Designing an antibody Fv against a Streptobacillus PRD domain-containing protein

Target sequence: MENLKMRVDILKQAGVIDENISSNVLKVIDMFKDKYNISLNEENGSMLVTHLTMMLKRMRDGESINPLESEELEELKTFTVYENAKDIYSKIEESINQKIDENEHGFMMTHLVTLLGGN

Starting Fv, numbered sequentially along each chain: VH: QVQLQQPGAELVKPGASVKLSCKASGYTFTSYALHWVKQRPGHGLEWIGEILPRYGLINYNEKIQKKATLTADKSSSTAFMQLSSLTSEDSAVYYCARPESPGGMAVWGAGTTVTVSS VL: DILLTQSPAILSVSPGERVSFSCRASQSVGDYLHWYQQRTNGSPRLLIKYASKLESGIPSRFSGSGSGTDFTLSINSVESEDIANYYCQQNSNGTLTFGSGTKLEIK

Co-folded model of the target and the binder:
Amino acid sequence: MENLKMRVDILKQAGVIDENISSNVLKVIDMFKDKYNISLNEENGSMLVTHLTMMLKRMRDGESINPLESEELEELKTFTVYENAKDIYSKIEESINQKIDENEHGFMMTHLVTLLGGN
Amino acid sequence: QVQLQQPGAELVKPGASVKLSCKASGYTFTSYALHWVKQRPGHGLEWIGEILPRYGLINYNEKIQKKATLTADKSSSTAFMQLSSLTSEDSAVYYCARPESPGGMAVWGAGTTVTVSS
Amino acid sequence: DILLTQSPAILSVSPGERVSFSCRASQSVGDYLHWYQQRTNGSPRLLIKYASKLESGIPSRFSGSGSGTDFTLSINSVESEDIANYYCQQNSNGTLTFGSGTKLEIK
Repeated sequence: MENLKMRVDILKQAGVIDENISSNVLKVIDMFKDKYNISLNEENGSMLVTHLTMMLKRMRDGESINPLESEELEELKTFTVYENAKDIYSKIEESINQKIDENEHGFMMTHLVTLLGGN
Repeated sequence: QVQLQQPGAELVKPGASVKLSCKASGYTFTSYALHWVKQRPGHGLEWIGEILPRYGLINYNEKIQKKATLTADKSSSTAFMQLSSLTSEDSAVYYCARPESPGGMAVWGAGTTVTVSS
Repeated sequence: DILLTQSPAILSVSPGERVSFSCRASQSVGDYLHWYQQRTNGSPRLLIKYASKLESGIPSRFSGSGSGTDFTLSINSVESEDIANYYCQQNSNGTLTFGSGTKLEIK
């Protein structure tokens, strides 16, 4: 957990992200622990935290991306943890006090399903 | 035609391992999760776990996780379940099943009957 | 874990009668509840998905209703080919469980 928080702080100090993005990423890391008892670390959380950080930067800058293909999103829905990932997705929006852009939805869900899947 | 093909029977000794196969045809193997379900004689259905072949993600029923190991071979469109340290409690029919987009299991294999006998 | 309780364990009816199968969840599953038919020596067959949606190729005499914790599968005019075990299954909230089943017999 602290290593990921340190990486976020390094990105802020390097000017890659601002204080608002840094603060929101840290809130999400804490939310995983507080609400779901999931301690994000380098092994399970680096890809998710990196994606979240860059997503918030794109949203701040008004950048749009092509959404995940609908077939790929439908595939994710065939996995049992998809509903848990939907709940976490809502809690991320609550933690950052903003809606995630529709075009970001499928990619964020992919990262959440990946975090929750496996052993 | 969408099909999941399973061998009909396996006879194994206590303490051994068995690797069950489920060959998919008639659809894109990497576009769906694939599930395994156990049914002992005279009992209901018990979910063992699932694999998402595109991502290599696996989710086990907690009770079955240490007994079963799920894998998939994308090149042959075949899923596998290895059961280890077999006992008489493992004598059952084992089904593979594929969901139809979120929801129920729309496609089922015919099942493999595993008999654990000395 | 979400427990699915099916009752009764055995239903015995005459051909042409209407029959209803009950499935109760220990906590809400929304509409993530599905119904299967399994004939003797056969694989499970999906009948109803999402509590009430008839699967393609299933006769219209089958129907499903309910949401949350109480669900019903109905056959409006039972035929001899309907002799089977019937199972409910939920996949809500990252869990997947089957009910204990109800056996349908024809007198």

All structures and binding effects described here are predicted by computation, and none has been measured.

1. What happens with heavy-chain Y55R, which replaces a tyrosine lying against target L76 and T110? Result: The mutant is a far better predicted binder and becomes the running best. Arginine still touches L76 and adds a salt bridge to target E75. Its positive charge probably suits this glutamate-rich helix.

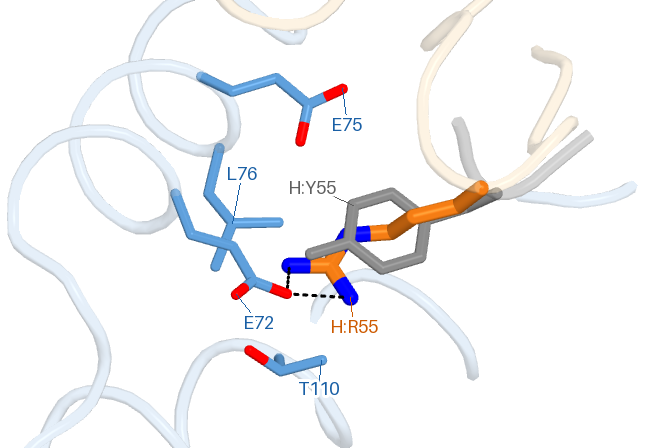
Heavy-chain Y55R near target E72, E75, L76 and T110, with the old side chain gray, the new one orange and target residues blue. Dashes in these pictures mark polar contacts in a single prediction; the text goes by what most predictions agree on, which may be fewer bonds.

2. Light-chain L96 only grazes target T80, so how does L96Y fare? Result: This is a poorer predicted binder, and it is dropped. Tyrosine rests against T80, but light-chain Y32 loses target E83 and heavy-chain L57 loses target V113. The bulky ring may nudge the interface out of place.

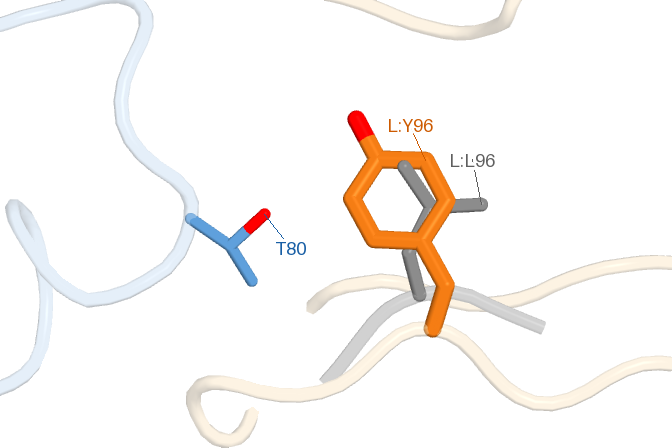
Light-chain L96Y beside target T80.

3. Heavy-chain R54 touches target E72 and forms a salt bridge with E75. What does R54Y do? Result: Predicted binding is about the same, so arginine stays. Tyrosine hydrogen-bonds to E72, while heavy-chain R55 trades its salt bridge for hydrogen bonds to target E75 and T110. These polar contacts may offset the lost charge pairing.

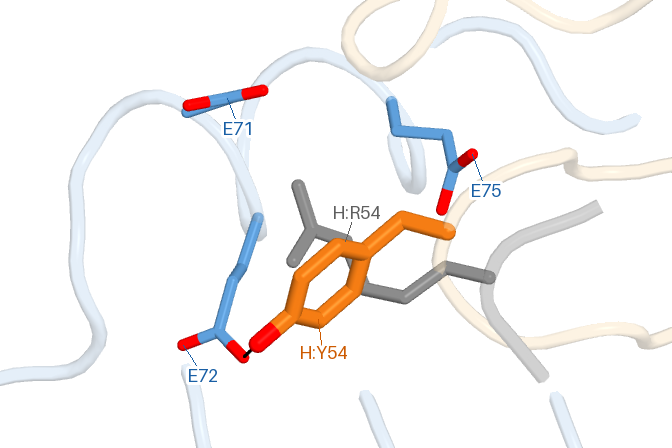
Heavy-chain R54Y with target E71, E72 and E75.

4. What follows from heavy-chain A33W, where alanine nestles against target T78 and F79 and makes a backbone hydrogen bond to T78? Result: The mutant is a much poorer predicted binder and is discarded. It cannot be placed reliably on the target, most likely because this tight spot has no room for tryptophan.

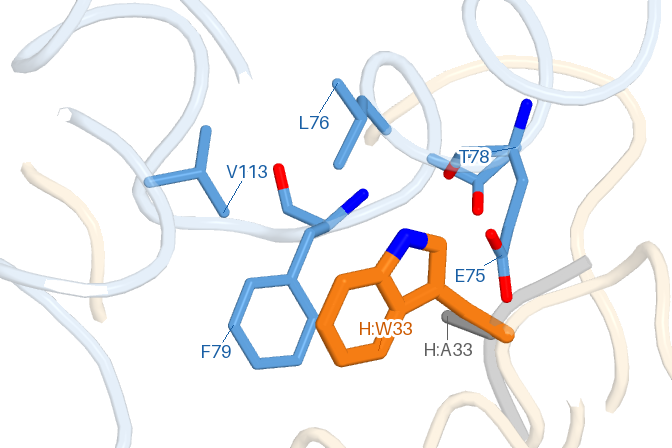
Heavy-chain A33W, laid onto the earlier design's pose, with target E75, L76, T78, F79 and V113.

5. Heavy-chain S101 hydrogen-bonds to target E74. How does S101R compare? Result: It is neither a better nor a poorer predicted binder, and serine remains. Arginine touches target E74 and T78 and hydrogen-bonds to the E74 backbone. No salt bridge forms, which may be why the charge brings no benefit.

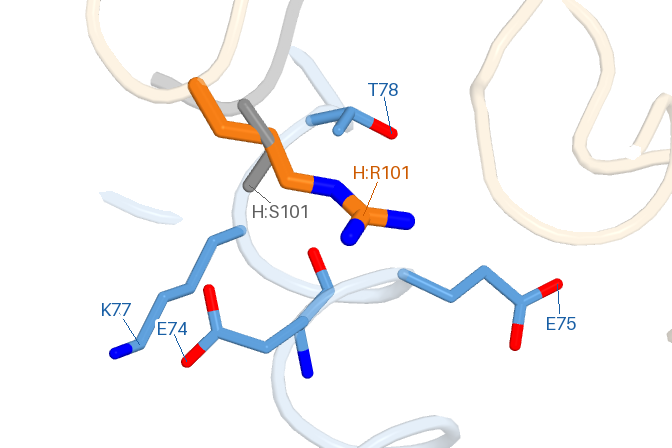
Heavy-chain S101R near target E74, E75, K77 and T78.

6. What about heavy-chain E50Q, at a glutamate that contacts target F79 and hydrogen-bonds to both the side chain and backbone of T80? Result: A far poorer predicted binder emerges and is set aside. Glutamine retains these contacts, but heavy-chain R55 loses its salt bridge and light-chain G94 its hydrogen bond to target N84. The contacts do not fully explain the drop; a charged carboxylate may simply accept hydrogen bonds from T80 more strongly.

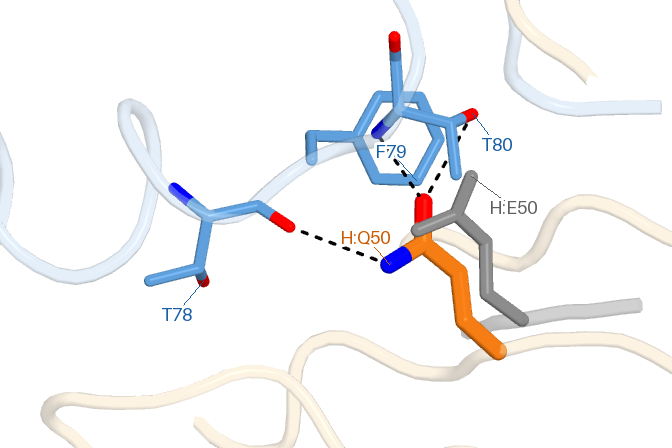
Heavy-chain E50Q with target T78, F79 and T80.

7. Heavy-chain Y32 brushes target E75 and T78. What is the effect of Y32S? Result: The mutant is a comparable predicted binder and is not adopted. Serine makes the same faint contacts, suggesting that the ring contributes little in this design.

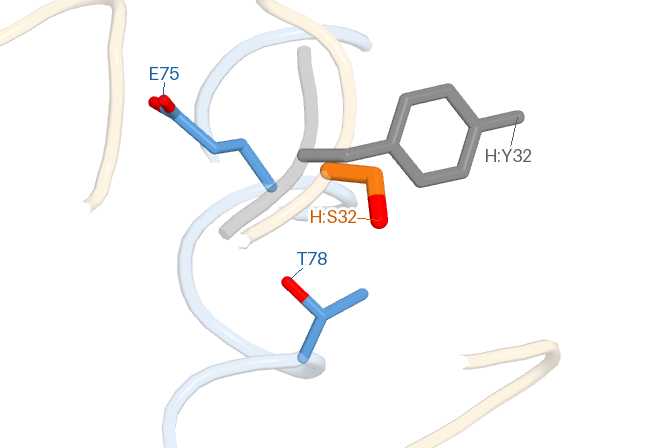
Heavy-chain Y32S near target E75 and T78.

8. How does heavy-chain R55N perform, replacing the arginine that pairs with target E75 and touches L76? Result: Asparagine gives a poorer predicted binder, so arginine is retained. The shorter, neutral side chain makes no lasting target contact. Together with the original tyrosine, this suggests that the position benefits from both reach and positive charge.

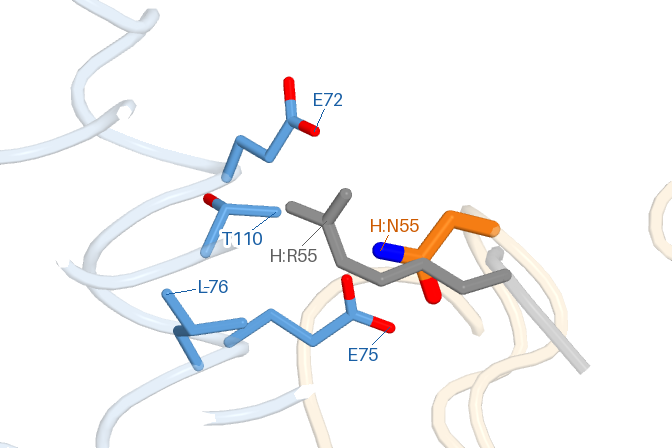
Heavy-chain R55N with target E72, E75, L76 and T110.

9. Heavy-chain L52 sits against target E75 and F79. What comes of L52Q? Result: The mutant is a far poorer predicted binder and goes no further. Its position on the target is uncertain. A polar amide is probably ill suited to covering the F79 ring.

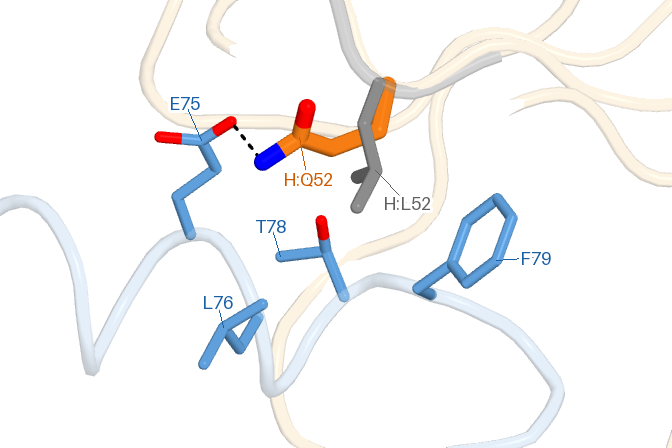
Heavy-chain L52Q near target E75, L76, T78 and F79.

10. What does light-chain L96I do to the leucine's glancing contact with target T80? Result: Predicted binding is essentially unchanged, and leucine stays. Isoleucine touches T80 just as lightly. The site seems to tolerate a similarly sized aliphatic residue more readily than tyrosine.

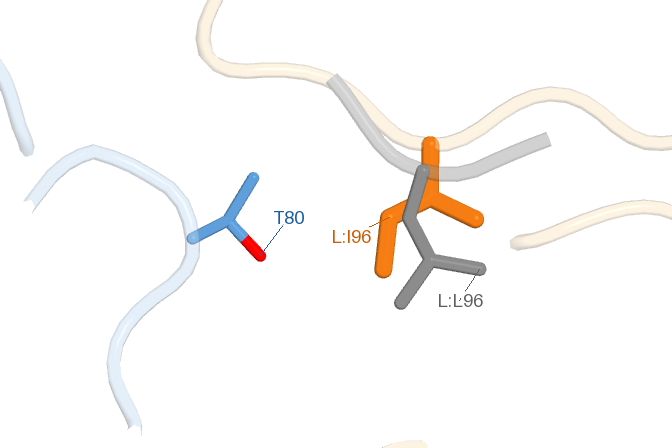
Light-chain L96I beside target T80.

11. Heavy-chain L57 lies against target F79, V113, T114 and G117. How does L57I fare? Result: This better predicted binder becomes the running best. Isoleucine keeps only F79, while heavy-chain L52 gains target L76 and heavy-chain R55 leaves E75 and L76 for T110. Isoleucine's branching may reseat the loop, though the contacts give no clear reason for the gain.

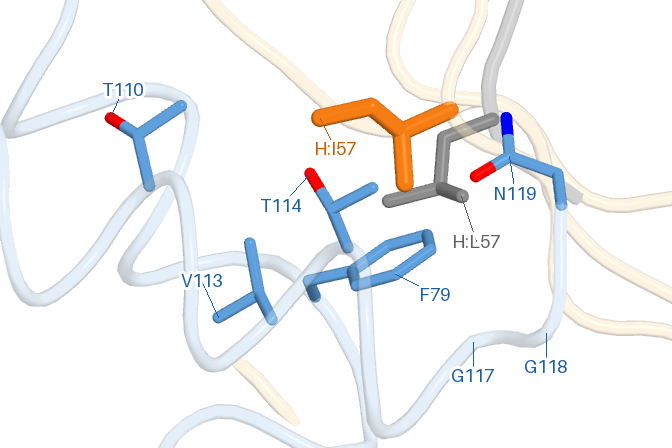
Heavy-chain L57I with target F79, T110, V113, T114, G117, G118 and N119.

12. What happens when heavy-chain Y32K and G56P are combined, given that Y32 skims target E75 and T78 and G56 has no stable target contact? Result: The pair makes a much poorer predicted binder, and neither replacement is kept. Lysine remains at the margin, and the proline backbone hydrogen-bonds to target N119. Proline could strain a loop that relies on glycine's flexibility, but the two effects cannot be separated.

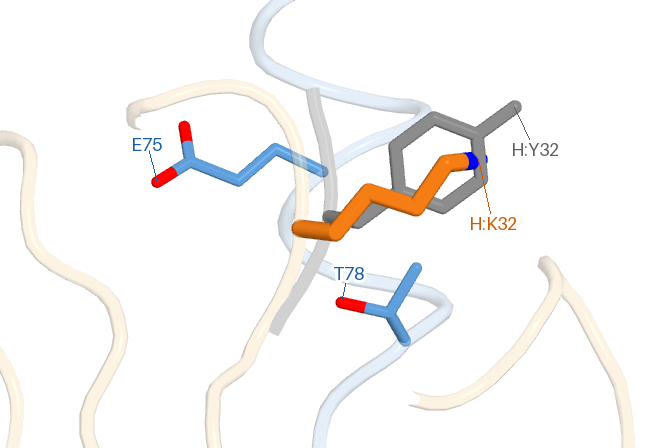
Heavy-chain Y32K near target E75 and T78.

13. Light-chain S92 has no regular contact with the target. What does S92A change? Result: The mutant is an equivalent predicted binder, leaving the running best as it is. Alanine also stays clear of the target, so the hydroxyl appears dispensable.

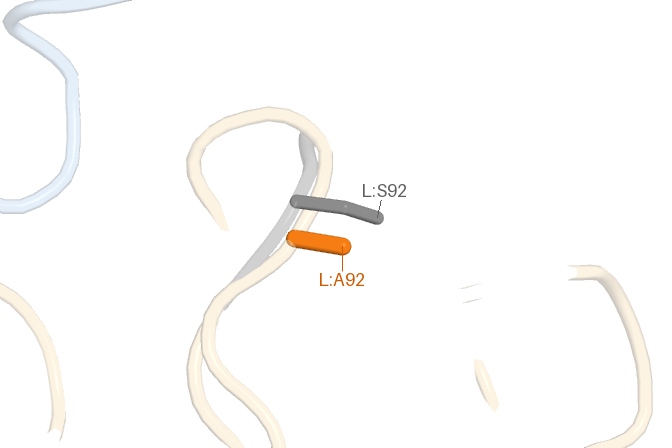
Light-chain S92A, with no target residue close enough to be drawn.

14. What about heavy-chain I58W, where isoleucine only lightly touches target F79, G117, G118 and N119? Result: Tryptophan yields a better predicted binder and is carried forward. It lies along G117 to N119 and hydrogen-bonds to N119 through both backbone and side chain. The target's glycine-rich tail probably leaves room for a broad ring.

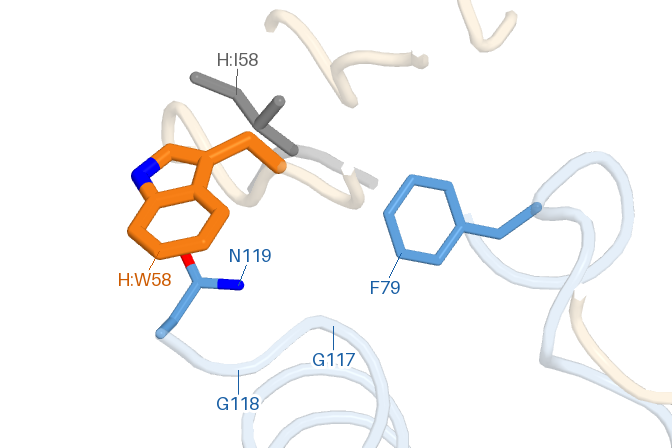
Heavy-chain I58W with target F79, G117, G118 and N119.

15. Neither heavy-chain G104 nor light-chain N91 contacts the target consistently. How do G104V and N91A fare together? Result: The mutant is a better predicted binder, and both replacements are kept. Neither new residue engages the target, but heavy-chain P102 gains target K77 and T78, heavy-chain Y32 settles against T78, and light-chain G94 loses its bond to target N84. The effect is probably indirect, through loop shape, and cannot be assigned to either replacement alone.

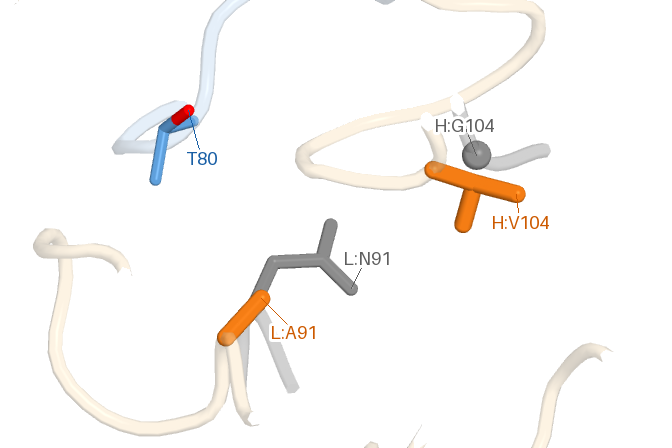
Light-chain N91A and heavy-chain G104V, with target T80.

The best design overall carries heavy-chain Y55R, L57I, I58W and G104V with light-chain N91A. It is a far better predicted binder than the starting Fv, and its interface is modelled with confidence.

Final sequence: VH: QVQLQQPGAELVKPGASVKLSCKASGYTFTSYALHWVKQRPGHGLEWIGEILPRRGIWNYNEKIQKKATLTADKSSSTAFMQLSSLTSEDSAVYYCARPESPGVMAVWGAGTTVTVSS VL: DILLTQSPAILSVSPGERVSFSCRASQSVGDYLHWYQQRTNGSPRLLIKYASKLESGIPSRFSGSGSGTDFTLSINSVESEDIANYYCQQASNGTLTFGSGTKLEIK

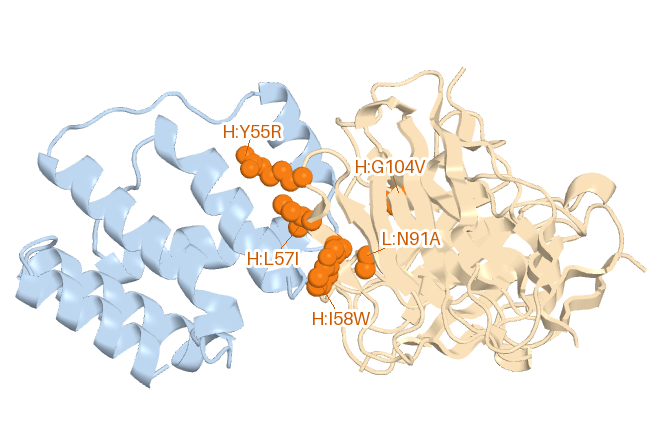
The final complex, with the target pale blue, the binder pale orange and side chains that differ from the start as orange spheres.

The predictions favor a binder that grips the target's T78 to T80 segment, mainly through the heavy chain: small A33 against T78, hydrophobic L52 and I57 against F79, and acidic E50 hydrogen-bonded to T80. On one flank they favor a long, positive side chain at heavy-chain 55, facing target E72 and E75, while neighboring position 54 accepts arginine or tyrosine. On the other they favor a large aromatic at heavy-chain 58 against the target's tail. Heavy-chain V104 with light-chain A91 appears to help from behind the interface.

The predictions argue against bulky rings at heavy-chain 33 and light-chain 96, glutamine at heavy-chain 50 or 52, a short neutral residue at heavy-chain 55, and the combination of heavy-chain K32 and P56.